# Minibinder variants against an Actinomyces substrate-binding domain

The starting design is a 63-residue minibinder with three helices, set against a substrate-binding domain-containing protein from Actinomyces. All structures and outcomes here come from computation, with nothing measured at the bench.

Target sequence: MTATHHLCDLGHERLAYVGVPSAGHPDPRLAGWRRVLAQRHLRASEPVAIGWSVETGLRSAAAVRASRATGVLCGNDDLAIGLVAGLAREGVEAPRDVSVVGVDDHPHAVGMVPALTTVCLDFAGVGEAAARLALGIEVGPVVEVPSQLVVRGSTAPPA

Starting design: MPLTRRERRTIFYTAIGFFVVFPEWSDDDVFGMALHYLRRRYSDERAIRRLIRRALRFVKRHQ

Modelled complex:
Amino acid sequence: MTATHHLCDLGHERLAYVGVPSAGHPDPRLAGWRRVLAQRHLRASEPVAIGWSVETGLRSAAAVRASRATGVLCGNDDLAIGLVAGLAREGVEAPRDVSVVGVDDHPHAVGMVPALTTVCLDFAGVGEAAARLALGIEVGPVVEVPSQLVVRGSTAPPA
Amino acid sequence: MPLTRRERRTIFYTAIGFFVVFPEWSDDDVFGMALHYLRRRYSDERAIRRLIRRALRFVKRHQ
């Protein structure tokens, strides 16, 4: 939800979502995205594309342009990488024309042009805490995956 | 390059984290998500798969 708040805080009112498959389960990233937009009194449309790959991200550029979105949340960094490249091929620059946020803080996110704003999720920390609890080692309560927005160069206020 | 001990530990704990965070998803679905996440960060996919299976066994054993 941090990523969606970031785009809204920058002033984006037309947002799009490029999602990852959820294997028939409700997509928690989509649910969170819709919840934040509802809180902000903004309309949430259906995902403009679904997939895992850079190629899906690349092909999603046309649908993002058709949606007239100025800010896009991508369900993982691979989608964001592809989308930025696909938009650039059509003369649309992130963050100048469209802001793009990813998820996972892939090691290559910092090396993109622009460097990718994304969300770092501490799955390893959750797993270690759970393992320590299972072995009887005293730990605090395990609640939810800690997350941190890492602001880089792929997001800006809408033009 | 072979995975270091520290890398294997991180992969193992990350996989446990996925199984803990998505308890209502099938084991196969969570396996797929963890693999997608980890193979973007580490190159030894065979070792990654073994570590995810170990994580699943650990979680099942300590339910």

Binder helix 1 lies along the target helix that runs from F123 to A134, and F58 and H62 of binder helix 3 cover its far end. The binder's W25, in a loop, rests against target S22 and H25. On helix 2, M33 meets target W52, while Y37, R40 and R41 face the target loop from D104 to P107. R40 also forms a salt bridge with target D78.

Each variant is built on, and compared with, the working design, meaning the best one so far.

## 1. R40Q

The R40Q variant is predicted to outperform the starting design. Arginine at this helix 2 position pairs with target D78 and both hydrogen bonds to and leans against target H106. Glutamine stays against H106 and trades the salt bridge for a hydrogen bond to D78. A shorter, neutral side chain may simply fit this spot more easily. R40Q enters the working design.

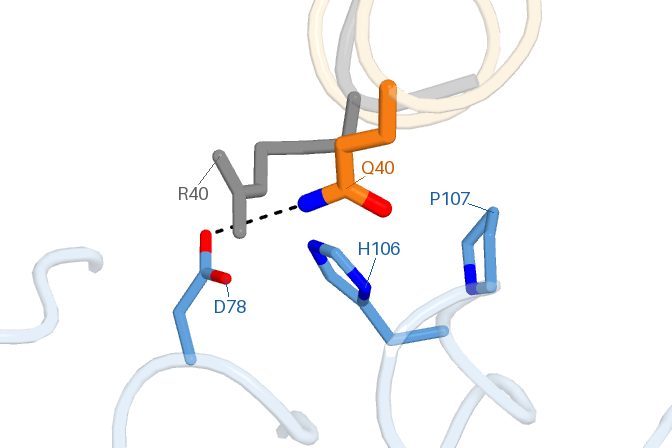
R40Q beside target D78, H106 and P107, with the old side chain in gray, the new one in orange and the target's residues in blue. Only one of the repeated predictions is pictured each time, with dashes for its possible hydrogen bonds; the text goes by what most predictions agree on, which may be fewer bonds.

## 2. Y13L and H36R

With Y13L and H36R, the modelled grip on the target tightens. On helix 1, tyrosine spreads over target A124, G127, E128 and A131, whereas leucine touches only A124 and E128. On helix 2, histidine's hydrogen bond to target D78 gives way to arginine lying against target W52. Arginine often sits well on an aromatic ring, but neither swap can be credited alone. Both are carried forward.

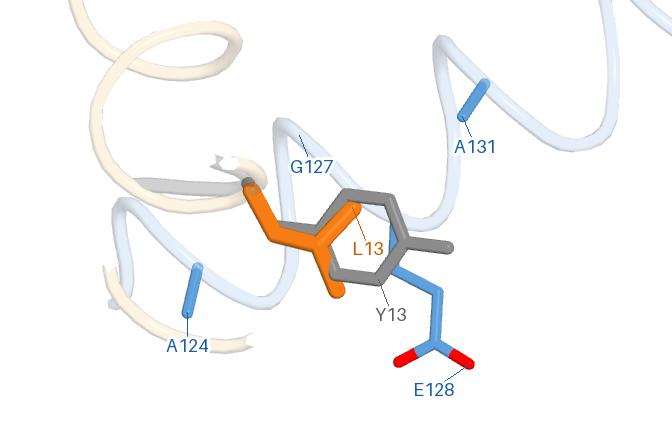
Y13L with target A124, G127, E128 and A131.

## 3. F18L and R36F

The predicted effect of F18L and R36F on binding is negative. Leucine 18 still meets target F123, and phenylalanine 36 still meets target W52, so the partners are unchanged. Elsewhere, binder R41 loses its hydrogen bond to the backbone of target D105. That loss may contribute, as may giving up the aromatic pairing with F123. Neither swap is kept.

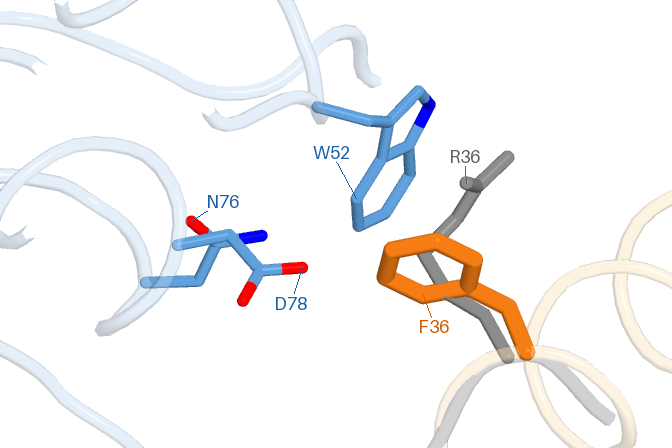
R36F with target W52, N76 and D78.

## 4. R36H and Q40R

Restoring two starting residues with R36H and Q40R is predicted to underperform the working design by a wide margin. Histidine 36 stays against target W52, and arginine 40 forms salt bridges with target D78 and D104. Binder L13 and D29 pick up contacts with target G127 and A23, but R41 again loses its bond to the target's D105 backbone. As in the first variant, salt bridges from position 40 bring no evident advantage. The working design stands.

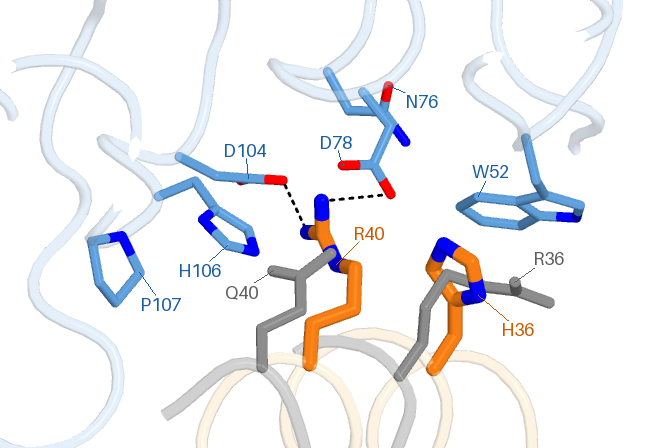
Q40R and R36H among target W52, N76, D78, D104, H106 and P107.

## 5. L13N and G17P

The computed grip of the L13N and G17P variant loosens sharply. In the working design, L13 rests on target A124 and E128, and G17 grazes target F123, V126 and G127. The variant cannot be placed reliably on the target, so it has no new contacts to read. Proline is a plausible cause, since it disrupts helices and adds bulk where the two chains come close, though asparagine may share the blame. Both swaps are dropped.

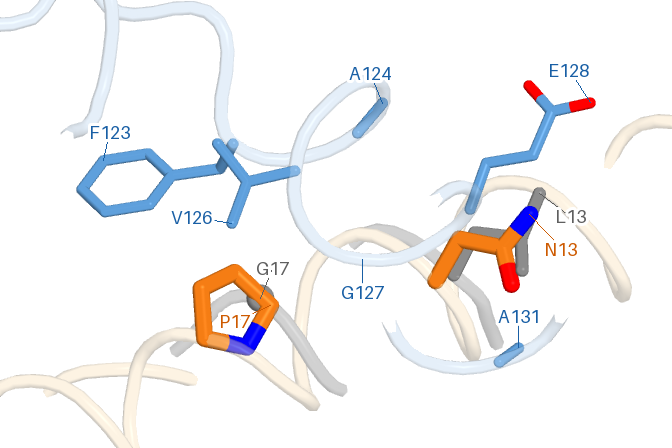
L13N and G17P with target F123, A124, V126, G127, E128 and A131.

## 6. F12Y

The effect of F12Y on binding is predicted to be neutral. Neither phenylalanine nor tyrosine at this helix 1 position makes lasting contact with the target, so the added hydroxyl presumably has nothing to act on there. The working design keeps F12.

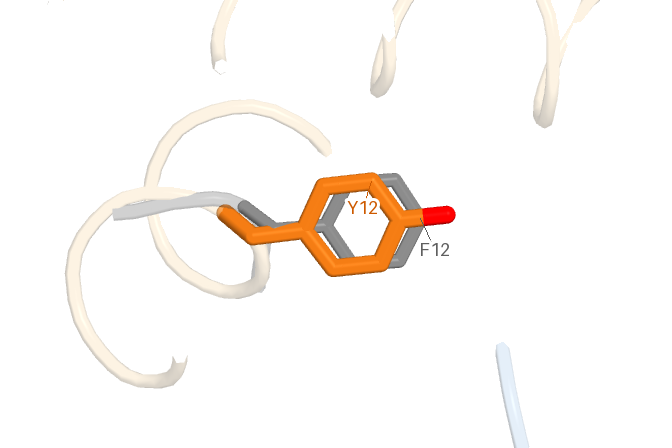
F12Y, with no target residue near enough to be drawn.

## 7. G17E and M33L

G17E with M33L is predicted to fall far behind the working design. Beforehand, G17 skims the target helix and M33 lies against target W52. Afterwards, no dependable binding arrangement emerges. Glutamate would push a charged side chain toward the nonpolar surface of target F123, V126 and G127. Together with the proline variant, this suggests that position 17 has little room, although neither swap there is tested alone. The pair is discarded.

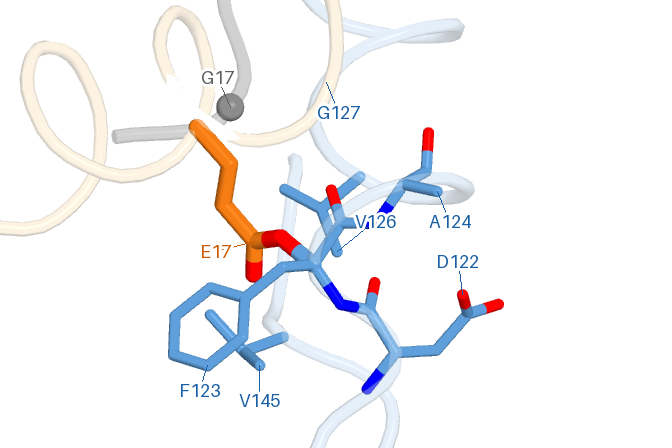
G17E facing target D122, F123, A124, V126, G127 and V145.

## 8. L13M and V20A

With L13M and V20A, the predicted grip neither tightens nor loosens appreciably. Methionine 13 takes over leucine's contacts with target A124 and E128. Valine 20 sits on target V126, while the smaller alanine only brushes V126 and A130. Both helix 1 positions seem to tolerate another nonpolar residue, unless a gain at one hides a loss at the other. The working design is unchanged.

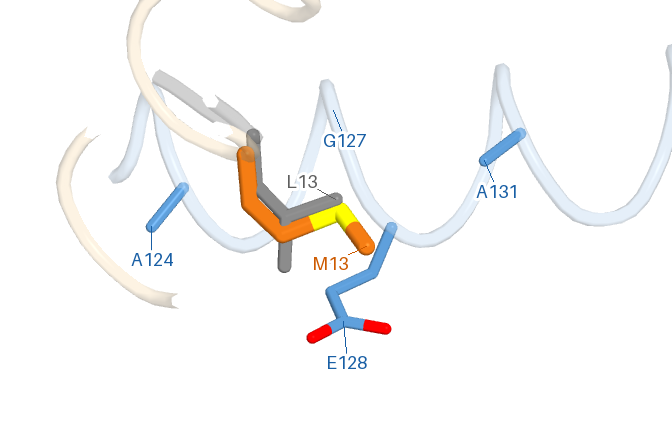
L13M with target A124, G127, E128 and A131.

## 9. R41M

R41M has a strongly negative effect on predicted binding. Arginine at this helix 2 position hydrogen bonds to the backbone of target D104 and D105 and lies along P107. Methionine keeps only the P107 contact. Binder Q40 also shifts its hydrogen bond from target D78 to D104, and binder D29 comes against target H25. This single swap shows that arginine matters here, probably because its charged, hydrogen-bonding tip suits the acidic loop. R41 stays.

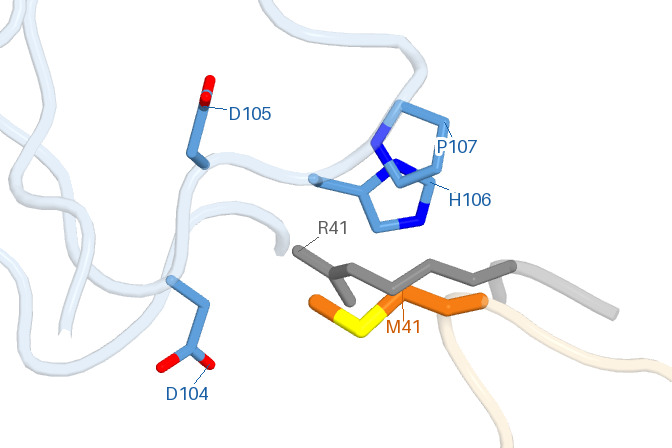
R41M at the target loop of D104, D105, H106 and P107.

## 10. W25Y and R36H

The W25Y and R36H variant is expected to underperform the working design. The binder's loop tryptophan rests on target S22 and H25 and, in the working design, hydrogen bonds to the backbone of P26. Tyrosine retains only the H25 contact. Histidine 36 makes glancing contact with target W52, N76 and D78, where arginine lies firmly on W52. Both positions lose some hold, so either could explain the decline. Neither swap is adopted.

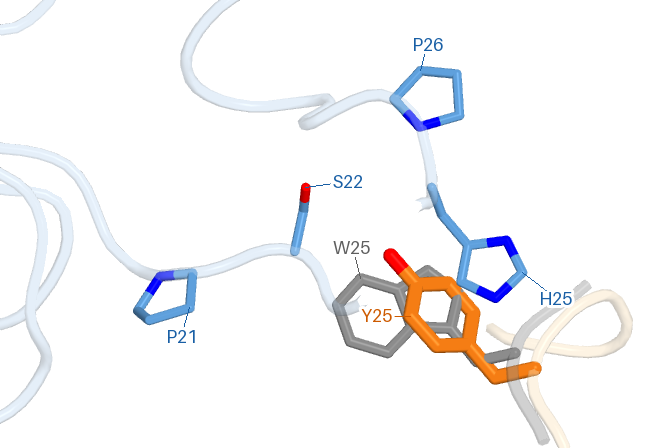
W25Y with target P21, S22, H25 and P26.

## 11. R9E

The modelled grip of the R9E variant is about the same as the working design's. Arginine 9 on helix 1 forms a salt bridge with target E128, and glutamate has no regular partner on the target. Since even a charge reversal is tolerated, the bridge appears to add little, as is common for ion pairs open to water. R9 is retained.

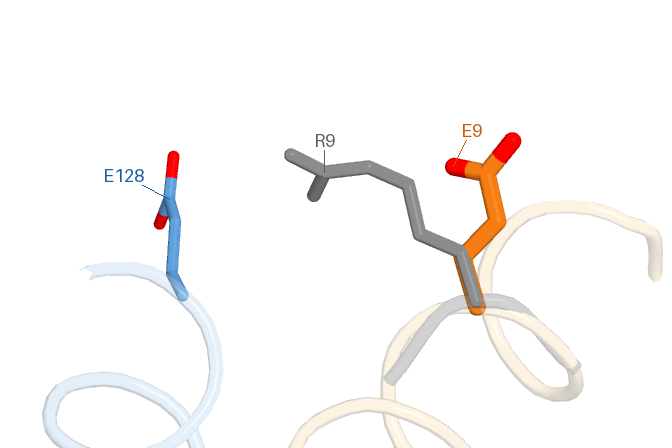
R9E near target E128.

## 12. F18Y and R41Y

The computed effect of F18Y and R41Y on binding is strongly negative. Tyrosine 18 keeps the contact with target F123, and tyrosine 41 reproduces arginine's hydrogen bonds to the target's D104 and D105 backbone, along with its P107 contact. Elsewhere, binder Y37 leaves target F123, Q40 switches from target D78 to D104, and L13 gains target G127.

The contacts at the swapped positions do not explain the drop. Backbone bonds may be insufficient without arginine's charge and shape, or the hydroxyl at 18 may be costly. Both swaps are set aside.

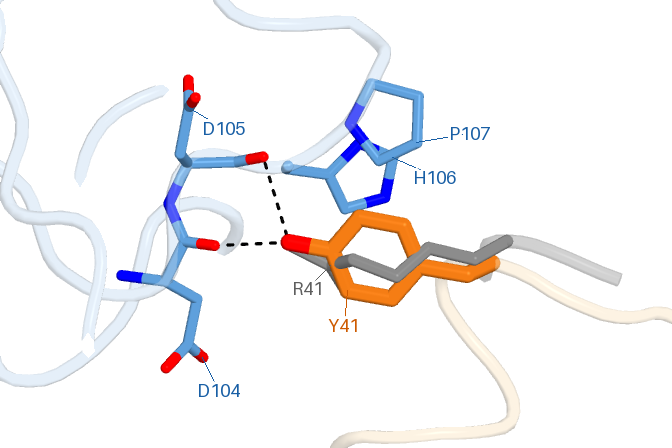
R41Y with target D104, D105, H106 and P107.

## 13. F18K and W25F

F18K with W25F is predicted to underperform the working design heavily. Lysine 18 still reaches target F123, but brings a positive charge close to target R29. Phenylalanine 25 keeps target H25 while losing S22 and the bond to the P26 backbone, for which it has no donor. Charge repulsion and a weaker hold by the binder loop are both reasonable explanations. F18 and W25 remain.

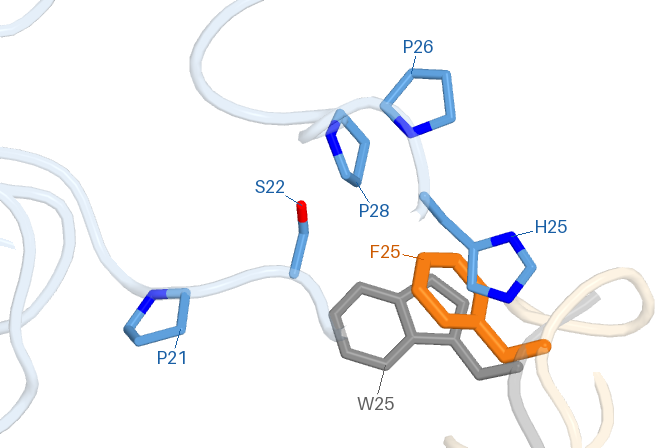
W25F with target P21, S22, H25, P26 and P28.

## 14. R36T and R41I

With R36T and R41I, the predicted grip loosens greatly. Threonine 36 still touches target W52, but isoleucine 41 no longer engages the D104 to P107 loop or any other part of the target. Binder Q40 loses its bond to target D78, while V21 gains a contact with target V126. The result fits the cost of removing R41 alone, though threonine may add to it. Neither swap is carried forward.

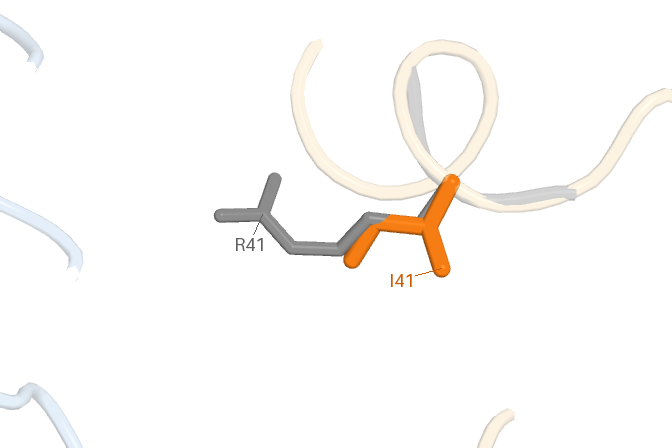
R41I, with the old binder laid onto the new pose and no target residue close enough to be drawn.

## 15. D29E, G32D, Q40V and R46E

The combined effect of D29E, G32D, Q40V and R46E on predicted binding is positive. On helix 2, aspartate 29 just grazes target A23, whereas the longer glutamate hydrogen bonds to target H25. Valine 40 gives up the bond to target D78 but stays against H106, suggesting that this position can do without a polar partner. Positions 32 and 46, the latter on helix 3, have no lasting target contact before or after.

The swaps also make the binder more negative overall, and their contributions cannot be separated. All four join the working design.

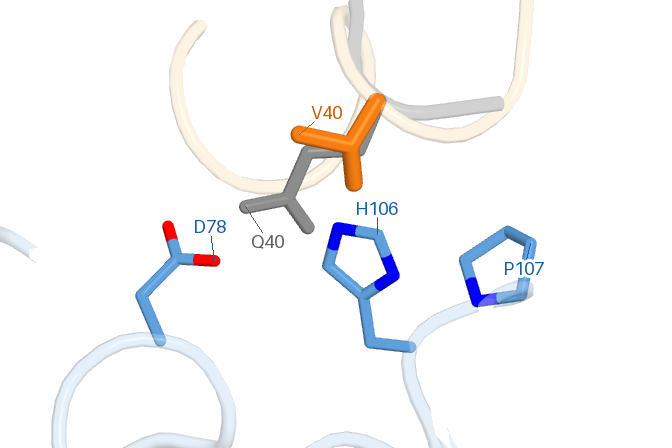
Q40V with target D78, H106 and P107.

## 16. L13N, V21M, F22I and H62L

The variant carrying L13N, V21M, F22I and H62L is predicted to trail the working design. Asparagine 13 touches target A124, G127 and E128, just as leucine now does. Methionine 21 keeps target V145 but exchanges F123 for V126 and E144. Isoleucine 22 loses phenylalanine's light touch on target P28 and F123, and leucine 62 stays on target A134.

Thinner coverage of F123 may be the cost. The complex does form with L13N here, which points toward proline as the main problem in variant 5. None of these swaps is kept.

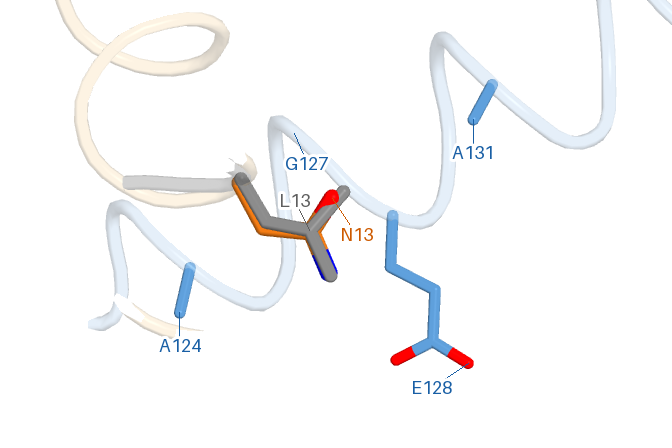
L13N with target A124, G127, E128 and A131.

## 17. L13K, M33L, R41V and H62M

With L13K, M33L, R41V and H62M, the computed grip loosens. Lysine 13 loses target G127 and forms a salt bridge with E128, while binder R9 loses its own bridge to that residue. Leucine 33 sits more fully on target W52 than methionine now does, and methionine 62 stays on target A134. Valine 41 touches target H106 and P107 but makes no bonds to the loop's backbone.

Binder V21, W25 and Y37 gain contacts with target V126, A23 and H106, respectively, yet the likely cost of losing R41 is not recovered. M33L permits a complex here, which points toward G17E in variant 7. The working design stands.

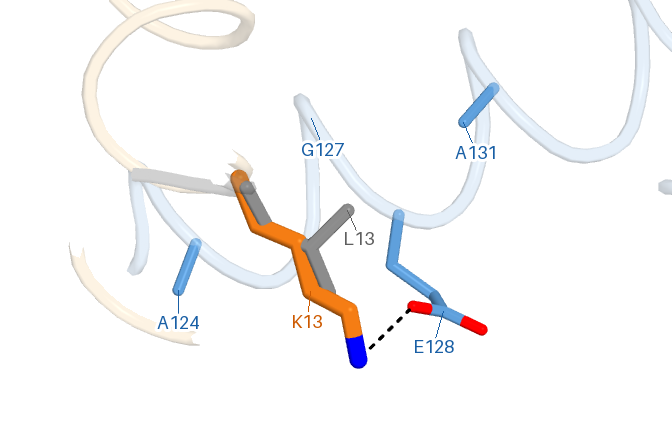
L13K with target A124, G127, E128 and A131.

## The final design

The best design overall is variant 15, which carries Y13L, D29E, G32D, H36R, R40V and R46E relative to the start. It is predicted to bind far better than the starting design, and its interface is modelled with confidence.

Final design: MPLTRRERRTIFLTAIGFFVVFPEWSDDEVFDMALRYLRVRYSDEEAIRRLIRRALRFVKRHQ

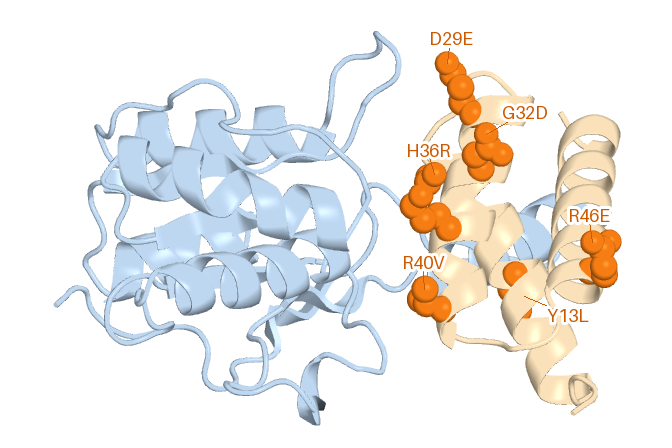
The whole final complex, with the target in pale blue, the binder in pale orange and the side chains that differ from the start as orange spheres.

## What this target wants from a binder

The predictions most clearly favor arginine at binder position 41, bonded to the backbone of target D104 and D105 and lying along P107. Every variant that replaces it fares worse. Next to it, they favor a smaller neutral residue at 40, glutamine or valine, against target H106, and retain Y37 between target D104 and F123.

Along the target helix, they favor a mostly nonpolar binder face: leucine or perhaps methionine at 13, glycine at 17, and F18 and V21 on target F123. I16, V20, F58 and H62 complete that surface. They also favor arginine at 36 on target W52, tryptophan at 25 against target S22 and H25, and glutamate at 29 reaching H25, although the evidence for all these preferences comes from combined swaps.

The predictions argue against proline or glutamate at 17, a positive charge at 18 near target R29, and smaller aromatics at 25. They give little reason to pursue salt bridges to target D78 or E128 for their own sake.